# Fitting an antibody to the strand edge and helices of KhpA

How does an antibody hold a surface that is charged, greasy and lined with exposed backbone all at once? Our site on KhpA, a bacterial RNA-binding protein, combines arginines, isoleucines and the edge of a beta strand. A binder must cover the hydrocarbon while compensating the polar groups for the water they lose.

The structures and effects described here come from computation: plausible predictions, none confirmed by measurement.

Here is the target: MREFLEFVVRQLVDSPDEAIITEIPSGKTIIFRLQLRQSDIGRVIGRNGQTIQAIRALLSSSASRHGQRAALEIVE

And here is the starting antibody Fv: VH: EVQLVQSGAEVKKPGASVKVSCKASGYTFSDYVFHWVRQAPGQGLEWIGGIIAGLDTTFYRRKFQGRVTMTADTSTSTVYMELSSLRSEDTAVYYCARATLSNPAYGYWGQGTLVTVSS VL: DVQVTQSPSSLSASVGDRVTITCRSSESVDDPDVYLYLSWYLHKPGKAPQLLIYEISNRASGVPDRFSGSGSGTDFTLTISSLQPEDFATYYCQQSSIAHATFGQGTKVEIK

Computed backbone of the complex, before any changes:
Amino acid sequence: MREFLEFVVRQLVDSPDEAIITEIPSGKTIIFRLQLRQSDIGRVIGRNGQTIQAIRALLSSSASRHGQRAALEIVE
Amino acid sequence: EVQLVQSGAEVKKPGASVKVSCKASGYTFSDYVFHWVRQAPGQGLEWIGGIIAGLDTTFYRRKFQGRVTMTADTSTSTVYMELSSLRSEDTAVYYCARATLSNPAYGYWGQGTLVTVSS
Amino acid sequence: DVQVTQSPSSLSASVGDRVTITCRSSESVDDPDVYLYLSWYLHKPGKAPQLLIYEISNRASGVPDRFSGSGSGTDFTLTISSLQPEDFATYYCQQSSIAHATFGQGTKVEIK
């Protein structure tokens, strides 16, 4: 799932070379840390949060198939 | 009549951690974004980060990354901010505030929690 | 990083005066892809901050008509048309998204 998240985020942002995606396992939870240029955060969030909600839905579906929980941590 | 009620004042030593709570009244907890903002003595307002409780999604200012953890307990409608490795410059009033996904202005604020870091 | 600068840092005024506070941001709110918002807050010692204006010009519920906001792009203004004794406070502009916020340094309004 990290590779999918990385691909999607890099398509959404203006500075893909500054987008760093880190996978941090924590028991049954996998934390995906997105470090983004500050001006790109809005592009990942989307209007009314629509884009980040869609990303979350896909991550949650994928994680639950493996008995896991996905969390997002966005760092500017 | 939305209210955000924060935990009480804390006195901590350098190197310790503090965890501040913010209990929200309301029923659609997952549709809200909760933010933490602090004000040190003689300083302006400083955003620390936030959480979308229903999405397991957090946002941190890079300055605080590695020292801050924000969590939510949806069963009690409570959000938490934990700040570790405290320094004297972390002495401040810490506020929680609430926004929505469609309107990111902070329409509701907690009463503030004074955290004092002294030796 | 987004920078938000207010002017002036402080001012003294009399009851009834028109007060104008400006806010400049290093990032434009006009970019349709980034969903940035501009808000104004009032903060009195010992109290929580209070939202005055959201989305540049909309007054929050219960905010008197003497408060107005305007601007676009990177330049914004809060105007108090006739200063009242309860308006003695520090005012902050804020540029924000769902996942980020930057406050200006504040403008302290003192009664002469």
């Amino acid at each position: 799932m990290r590779e999918f998240l990385e691909f999607v985020v890099r398509q959404l942002v203006d500075s893909p070379d500054e987008a760093i995606i880190t996978e941090i396992p924590s028991g049954k939870t996998i934390i995906f840390r997105l470090q983004l240029r500050q001006s790109d955060i809005g592009r990942v969030i989307g209007r009314n949060g629509q884009t980040i909600q869609a990303i979350r839905a896909l991550l949650s579906s994928s994680a639950s198939r493996h008995g896991q929980r996905a969390a997002l941590e966005i760092v500017e | 009549e939305v209210q955000l009620v924060q935990s009480g004042a804390e006195v901590k030593k350098p190197g310790a951690s503090v965890k501040v709570s913010c209990k929200a009244s309301g029923y659609t907890f997952s549709d809200y974004v909760f933010h933490w903002v602090r004000q040190a003595p003689g300083q302006g307002l400083e955003w620390i980060g936030g959480i979308i409780a229903g999405l397991d999604t957090t946002f941190y200012r890079r300055k605080f990354q590695g020292r801050v953890t924000m969590t939510a307990d949806t069963s009690t409608s409570t959000v938490y901010m934990e700040l570790s490795s405290l320094r004297s410059e972390d002495t401040a009033v810490y506020y929680c505030a609430r926004a929505t996904l469609s309107n990111p202005a902070y329409g509701y604020w907690g009463q503030g929690t004074l955290v004092t870091v002294s030796s | 990083d987004v920078q938000v600068t207010q002017s002036p840092s402080s001012l003294s005024a009399s009851v009834g005066d028109r007060v104008t506070i400006t806010c400049r941001s290093s990032e434009s709110v006009d970019d349709p892809d980034v969903y940035l918002y501009l808000s104004w807050y009032l903060h009195k010692p010992g109290k929580a901050p209070q939202l005055l204006i959201y989305e540049i010009s909309n007054r929050a519920s219960g905010v008197p008509d003497r408060f107005s906001g305007s601007g676009s792009g990177t330049d914004f203004t809060l105007t108090i048309s006739s200063l009242q004794p309860e308006d003695f406070a520090t005012y902050y502009c804020q540029q924000s998204s769902i996942a980020h916020a930057t406050f200006g340094q504040g403008t302290k309004v003192e009664i002469k």

Numbering runs sequentially along each chain. Antibody residues are labelled heavy or light, and the rest belong to KhpA. Each design is built on and compared with the parent sequence, the best so far.

At the outset, heavy Asp56, Thr58 and Tyr60, in and just beyond CDR-H2, pair their backbone with the target stretch from Leu72 to Glu76. CDR-L3 lies against target Ile45, while CDR-L1 meets Arg43 and the loop that follows.

## CDR-H2 and the light-chain loops

We begin with heavy T57E/light I98Y, and predicted binding is far weaker. In the parent sequence, heavy Thr57 rests on target Leu72, and light Ile98 on target Ile45 and Asn48. The variant cannot be placed reliably, so we have no new contacts to read. A charge beside leucine or an oversized ring could be responsible, but we cannot separate them.

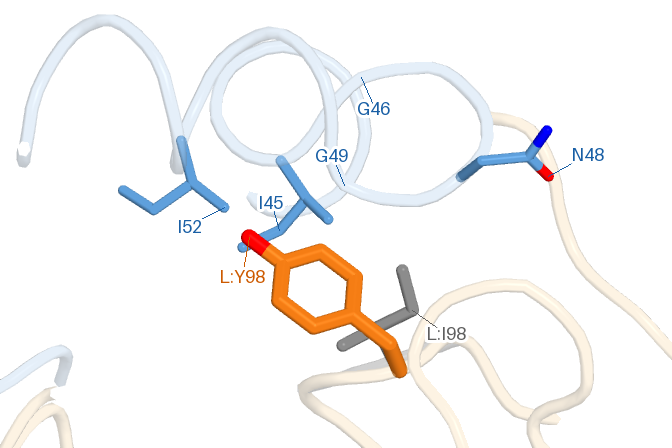
Light I98Y, overlaid on the parent pose near target Ile45, Asn48 and Ile52, with the old side chain gray, the new one orange and target residues blue. Dashes in these pictures mark polar contacts in a single prediction; the description keeps to bonds found in a majority of the models.

Heavy D56E leaves predicted binding about the same. Like aspartate, glutamate forms salt bridges with target Arg56 and Arg69, touches Ala71 and pairs its backbone with Leu72. There seems to be room for the extra methylene but no reward, and we keep aspartate.

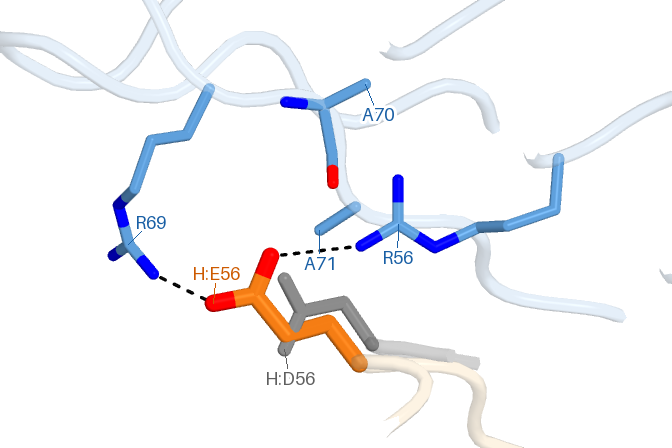
Heavy D56E beside target Arg56, Arg69 and Ala71.

Next comes light V34R, which is favored by the calculation. Valine lies against target Arg43, and arginine does too, despite bringing like charges together. Meanwhile, light Asp33 gains a salt bridge to target Arg43, and light Asp1 settles against target Gln38. The benefit may therefore be indirect, arising from how the neighbours sit. Light Arg34 joins the parent sequence.

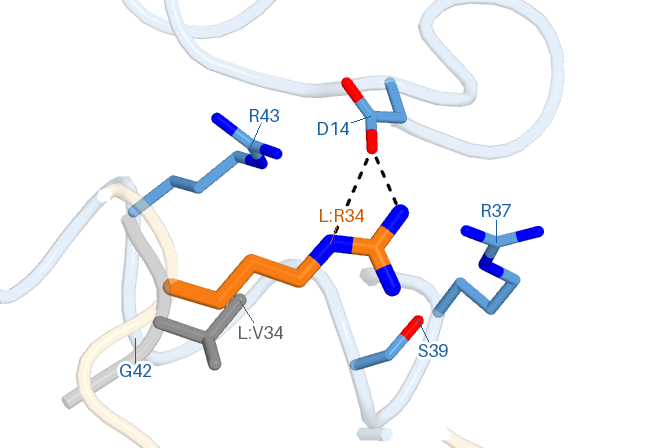
Light V34R near target Asp14, Ser39 and Arg43.

With heavy L55E, predicted binding is weaker. This CDR-H2 position keeps its backbone hydrogen bond to target Arg56, and glutamate adds a hydrogen bond to Gln53. Why no gain? Perhaps that bond fails to repay the cost of drawing a carboxylate out of water. Leucine stays.

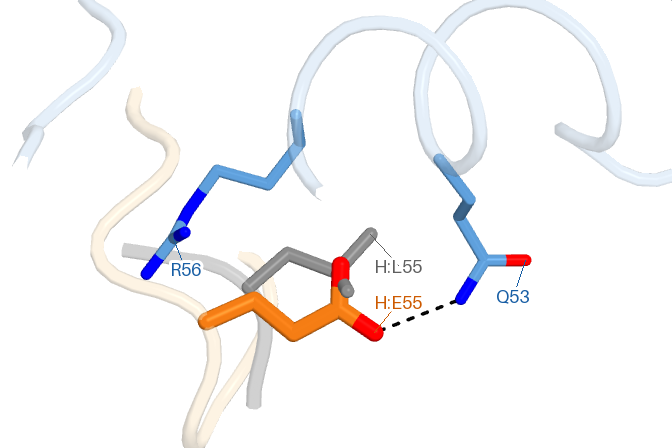
Heavy L55E beside target Gln53 and Arg56.

Light T102Y, in CDR-L3, makes no appreciable difference to the prediction. Threonine only grazes target Gln38, whereas tyrosine lies against it and hydrogen-bonds to both Gln38 and Glu76. However, light Asp1 loses its contact with Gln38, light Val2 its hydrogen bond there, and light Asp33 its salt bridge. Gains and losses appear to cancel, and we retain threonine.

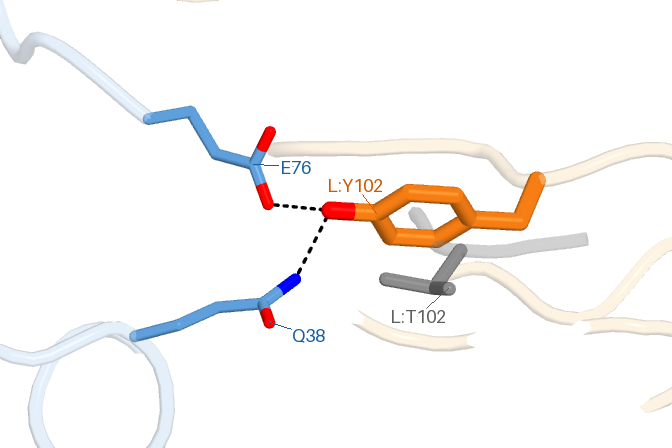
Light T102Y with target Gln38 and Glu76.

Heavy S102E/light R34D is predicted to impair binding and is set aside. In CDR-H3, glutamate meets target Asn48 more fully than serine does, while light Ile98 loses touch with that residue. Light Asp34 replaces the like-charge pairing at target Arg43 with a salt bridge, but sits near the target's negative Asp14, and the bridge from light Asp33 disappears. We may simply be trading one repulsion for another, although either substitution could cause the decline.

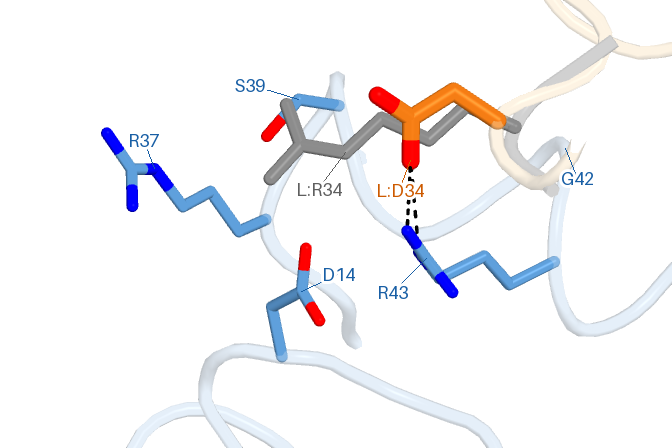
Light R34D near target Asp14, Arg37 and Arg43.

## The helical face around Ile45 and Ile52

Heavy T57I/light S97N is predicted to improve binding, and both substitutions are carried forward. Where heavy Thr57 touches only target Leu72, isoleucine also reaches Ile52 and Arg56, spanning strand and helix. Light Asn97 remains peripheral, brushing target Ile41, as serine does, and now Gly42. Elsewhere, heavy Thr58 adds a hydrogen bond to the backbone of target Leu72, and light Asp33 exchanges its salt bridge with target Arg43 for a backbone hydrogen bond. Fuller hydrophobic packing is a plausible explanation, but neither substitution is tested alone.

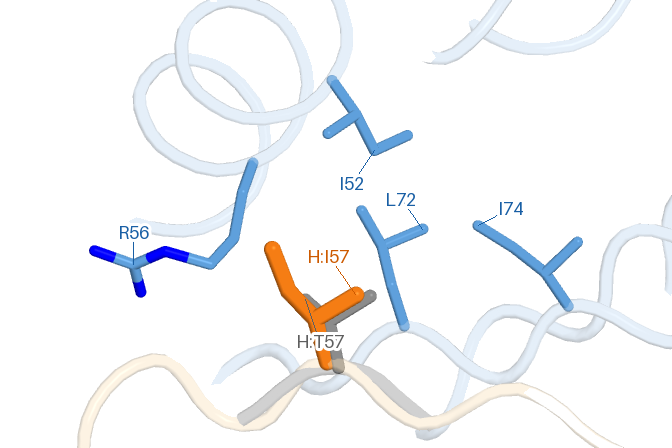
Heavy T57I among target Ile52, Arg56, Leu72 and Ile74.

Light A99G makes predicted binding stronger and enters the parent sequence. Alanine presses against target Ile45, while glycine only skims Ile41, Ile45 and Glu76. Contacts alone do not explain this gain. Removing the methyl group may relieve crowding, or glycine may allow CDR-L3 a more comfortable backbone conformation.

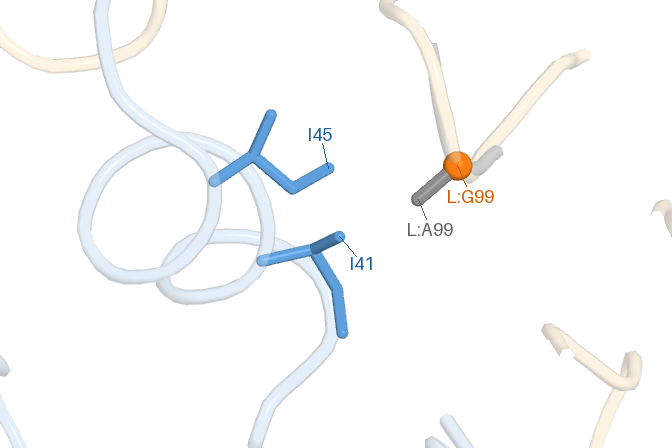
Light A99G next to target Ile41 and Ile45.

For light Y35H, the prediction is essentially unchanged. Histidine covers target Gly46 and Arg47 as tyrosine does, adding a hydrogen bond to the Arg47 backbone. That bond may merely replace one to water, and tyrosine remains.

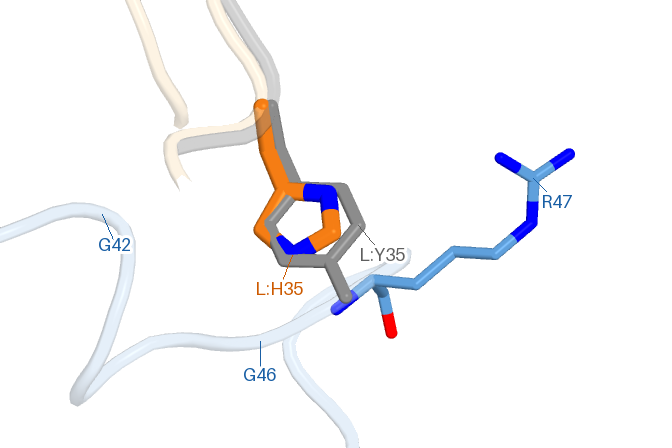
Light Y35H beside target Gly42, Gly46 and Arg47.

Heavy T58S/light I98Q is strongly disfavored by the calculation and goes no further. No dependable model of the complex emerges. In the parent sequence, heavy Thr58 pairs with target Leu72 and Ile74 through its backbone, which serine could also do, though serine is less inclined to form strands. Glutamine at light 98 puts a polar amide where hydrocarbon meets target Ile45. Both designs that replace light Ile98 fare very poorly, which suggests it matters, but each carries another substitution.

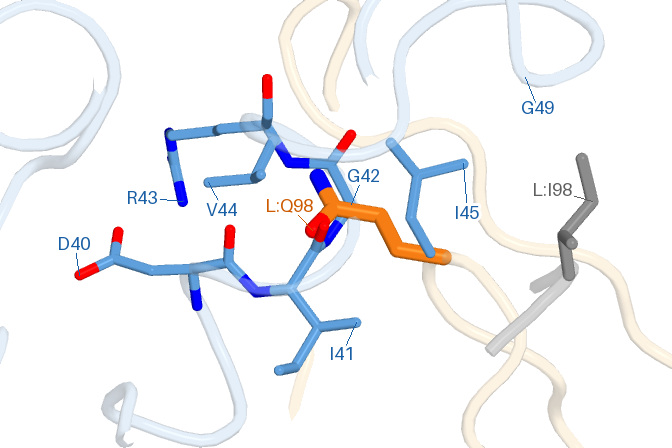
Light I98Q, overlaid on the parent pose near target Ile41, Gly42 and Ile45.

Light Y35F comes out about level with the parent sequence, which we keep. Phenylalanine still covers target Gly46 and Arg47, although light His100 loses its packing against target Glu76. Taken with histidine, this suggests that a flat ring is enough here and the hydroxyl is dispensable.

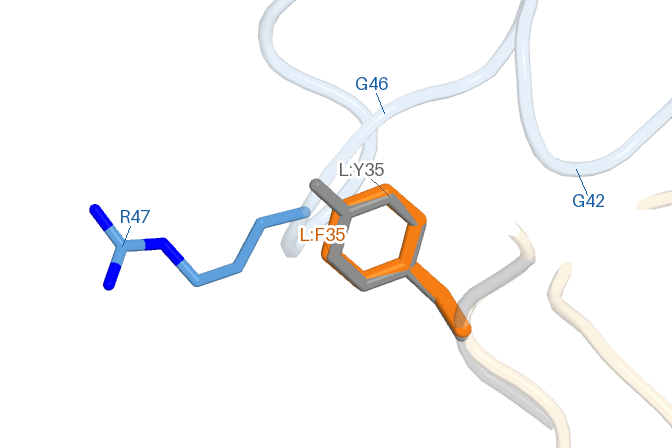
Light Y35F beside target Gly42, Gly46 and Arg47.

## The flanking arginines and CDR-L3

Predicted binding is weaker for heavy L55V/light D31Y, so neither substitution is kept. Heavy Leu55 now lies against target Gln53 and hydrogen-bonds through its backbone to Arg56, whereas the shorter valine hardly reaches either. Light Asp31 forms a salt bridge with target Arg43, but tyrosine finds no lasting partner. Either loss could matter, and a new contact between heavy Ile57 and target Gln53 apparently does not compensate.

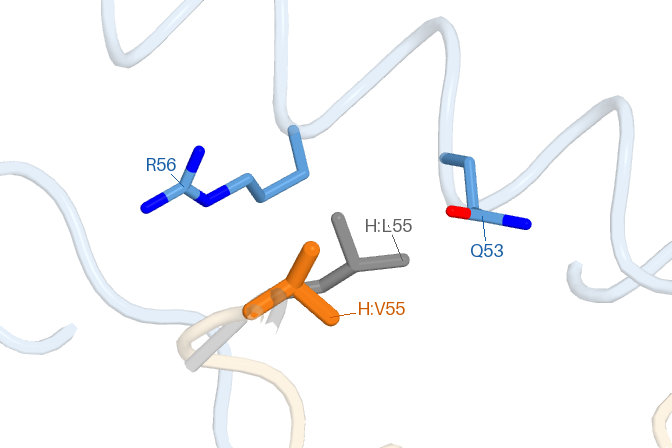
Heavy L55V beside target Gln53 and Arg56.

Light G99M is predicted to impair binding severely. Unlike glycine, methionine makes substantial contact with target Ile41, Ile45 and Ile74, which sounds like a good chemical match. But look at the neighbours: although light Asn97 gains contact with target Ile45, heavy Phe59 loses it, and heavy Ile57 loses target Ile52. Methionine seems to act as a wedge, displacing the heavy chain's packing. Glycine stays.

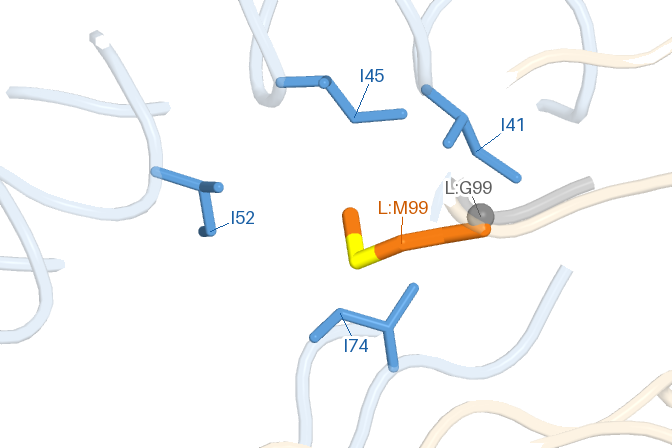
Light G99M among target Ile41, Ile45, Ile52 and Ile74.

Heavy D56E, now on the current parent sequence, again has little predicted effect and is not adopted. Glutamate keeps the salt bridge to target Arg69 and the contacts with Ala71 and Leu72, but gives up the bridge to Arg56. Apparently an acid here need not engage both arginines.

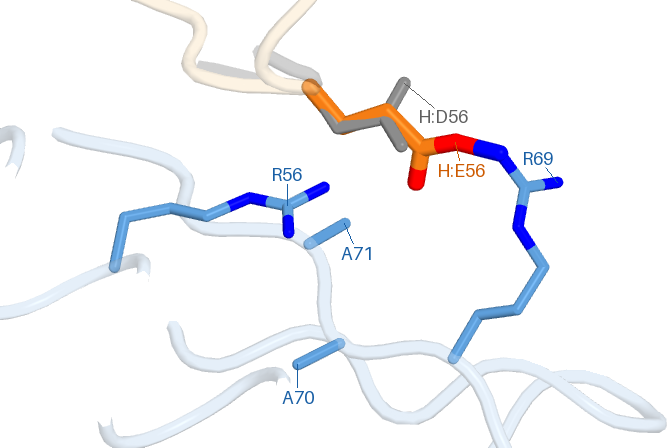
Heavy D56E with target Arg56, Arg69 and Ala71.

With light G99Y, predicted binding is much weaker, and we keep glycine. The ring lies against target Ile41, Gly42 and Ile45, and tyrosine hydrogen-bonds to the Gly42 backbone, while light Arg34 loses its packing against target Arg43. Glycine outranks alanine, and both large residues fall far behind glycine, so limited space is the simplest interpretation.

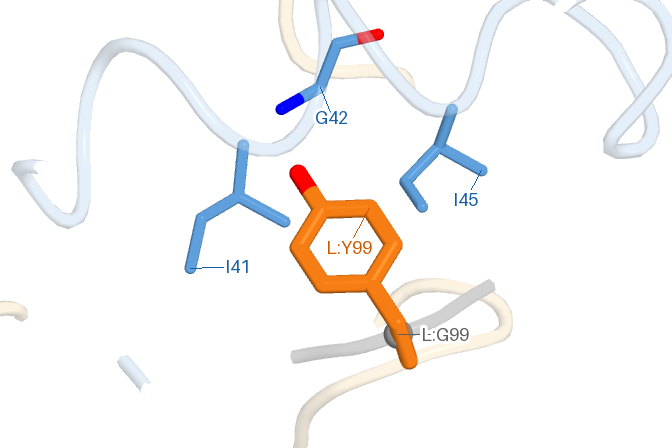
Light G99Y beside target Ile41, Gly42 and Ile45.

## The whole interface

The best design overall carries heavy T57I and light V34R/S97N/A99G. Its predicted binding is far stronger than that of the start, and its interface is modelled with confidence.

Here is its sequence: VH: EVQLVQSGAEVKKPGASVKVSCKASGYTFSDYVFHWVRQAPGQGLEWIGGIIAGLDITFYRRKFQGRVTMTADTSTSTVYMELSSLRSEDTAVYYCARATLSNPAYGYWGQGTLVTVSS VL: DVQVTQSPSSLSASVGDRVTITCRSSESVDDPDRYLYLSWYLHKPGKAPQLLIYEISNRASGVPDRFSGSGSGTDFTLTISSLQPEDFATYYCQQSNIGHATFGQGTKVEIK

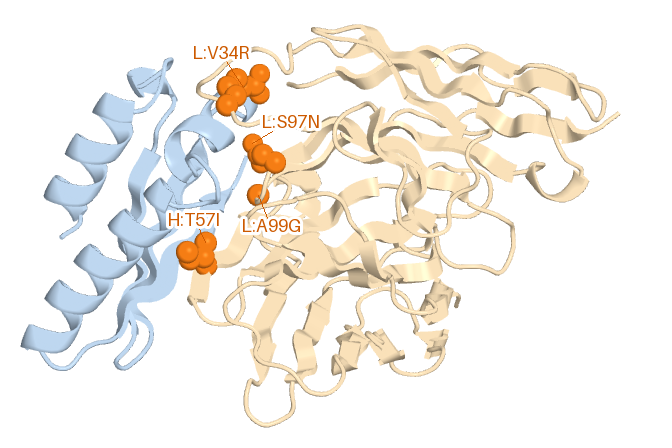
The final complex, with KhpA pale blue, the antibody pale orange and side chains that differ from the start shown as orange spheres.

So what does KhpA want from a binder? The predictions favor designs in which heavy 56, 58 and 60 pair with the target's strand edge, flanked by hydrophobic side chains. Heavy Ile57 meets target Ile52 and Leu72, heavy Phe59 meets Ile45 and Ile74, and light Ile98 meets Ile45, although their individual contributions are not isolated. Beside them, light 99 does best as glycine.

Around this core, the favored designs have either acid at heavy 56 facing target Arg69, leucine at heavy 55 and a flat ring at light 35. Target Arg43 is met by aspartate at light 31 and, despite its charge, arginine at light 34. The predictions argue against bulk at light 99 and glutamate at heavy 55, and more tentatively against replacing light Ile98 or putting a charge at heavy 57. They also favor judging any added contact by what its neighbours have to give up.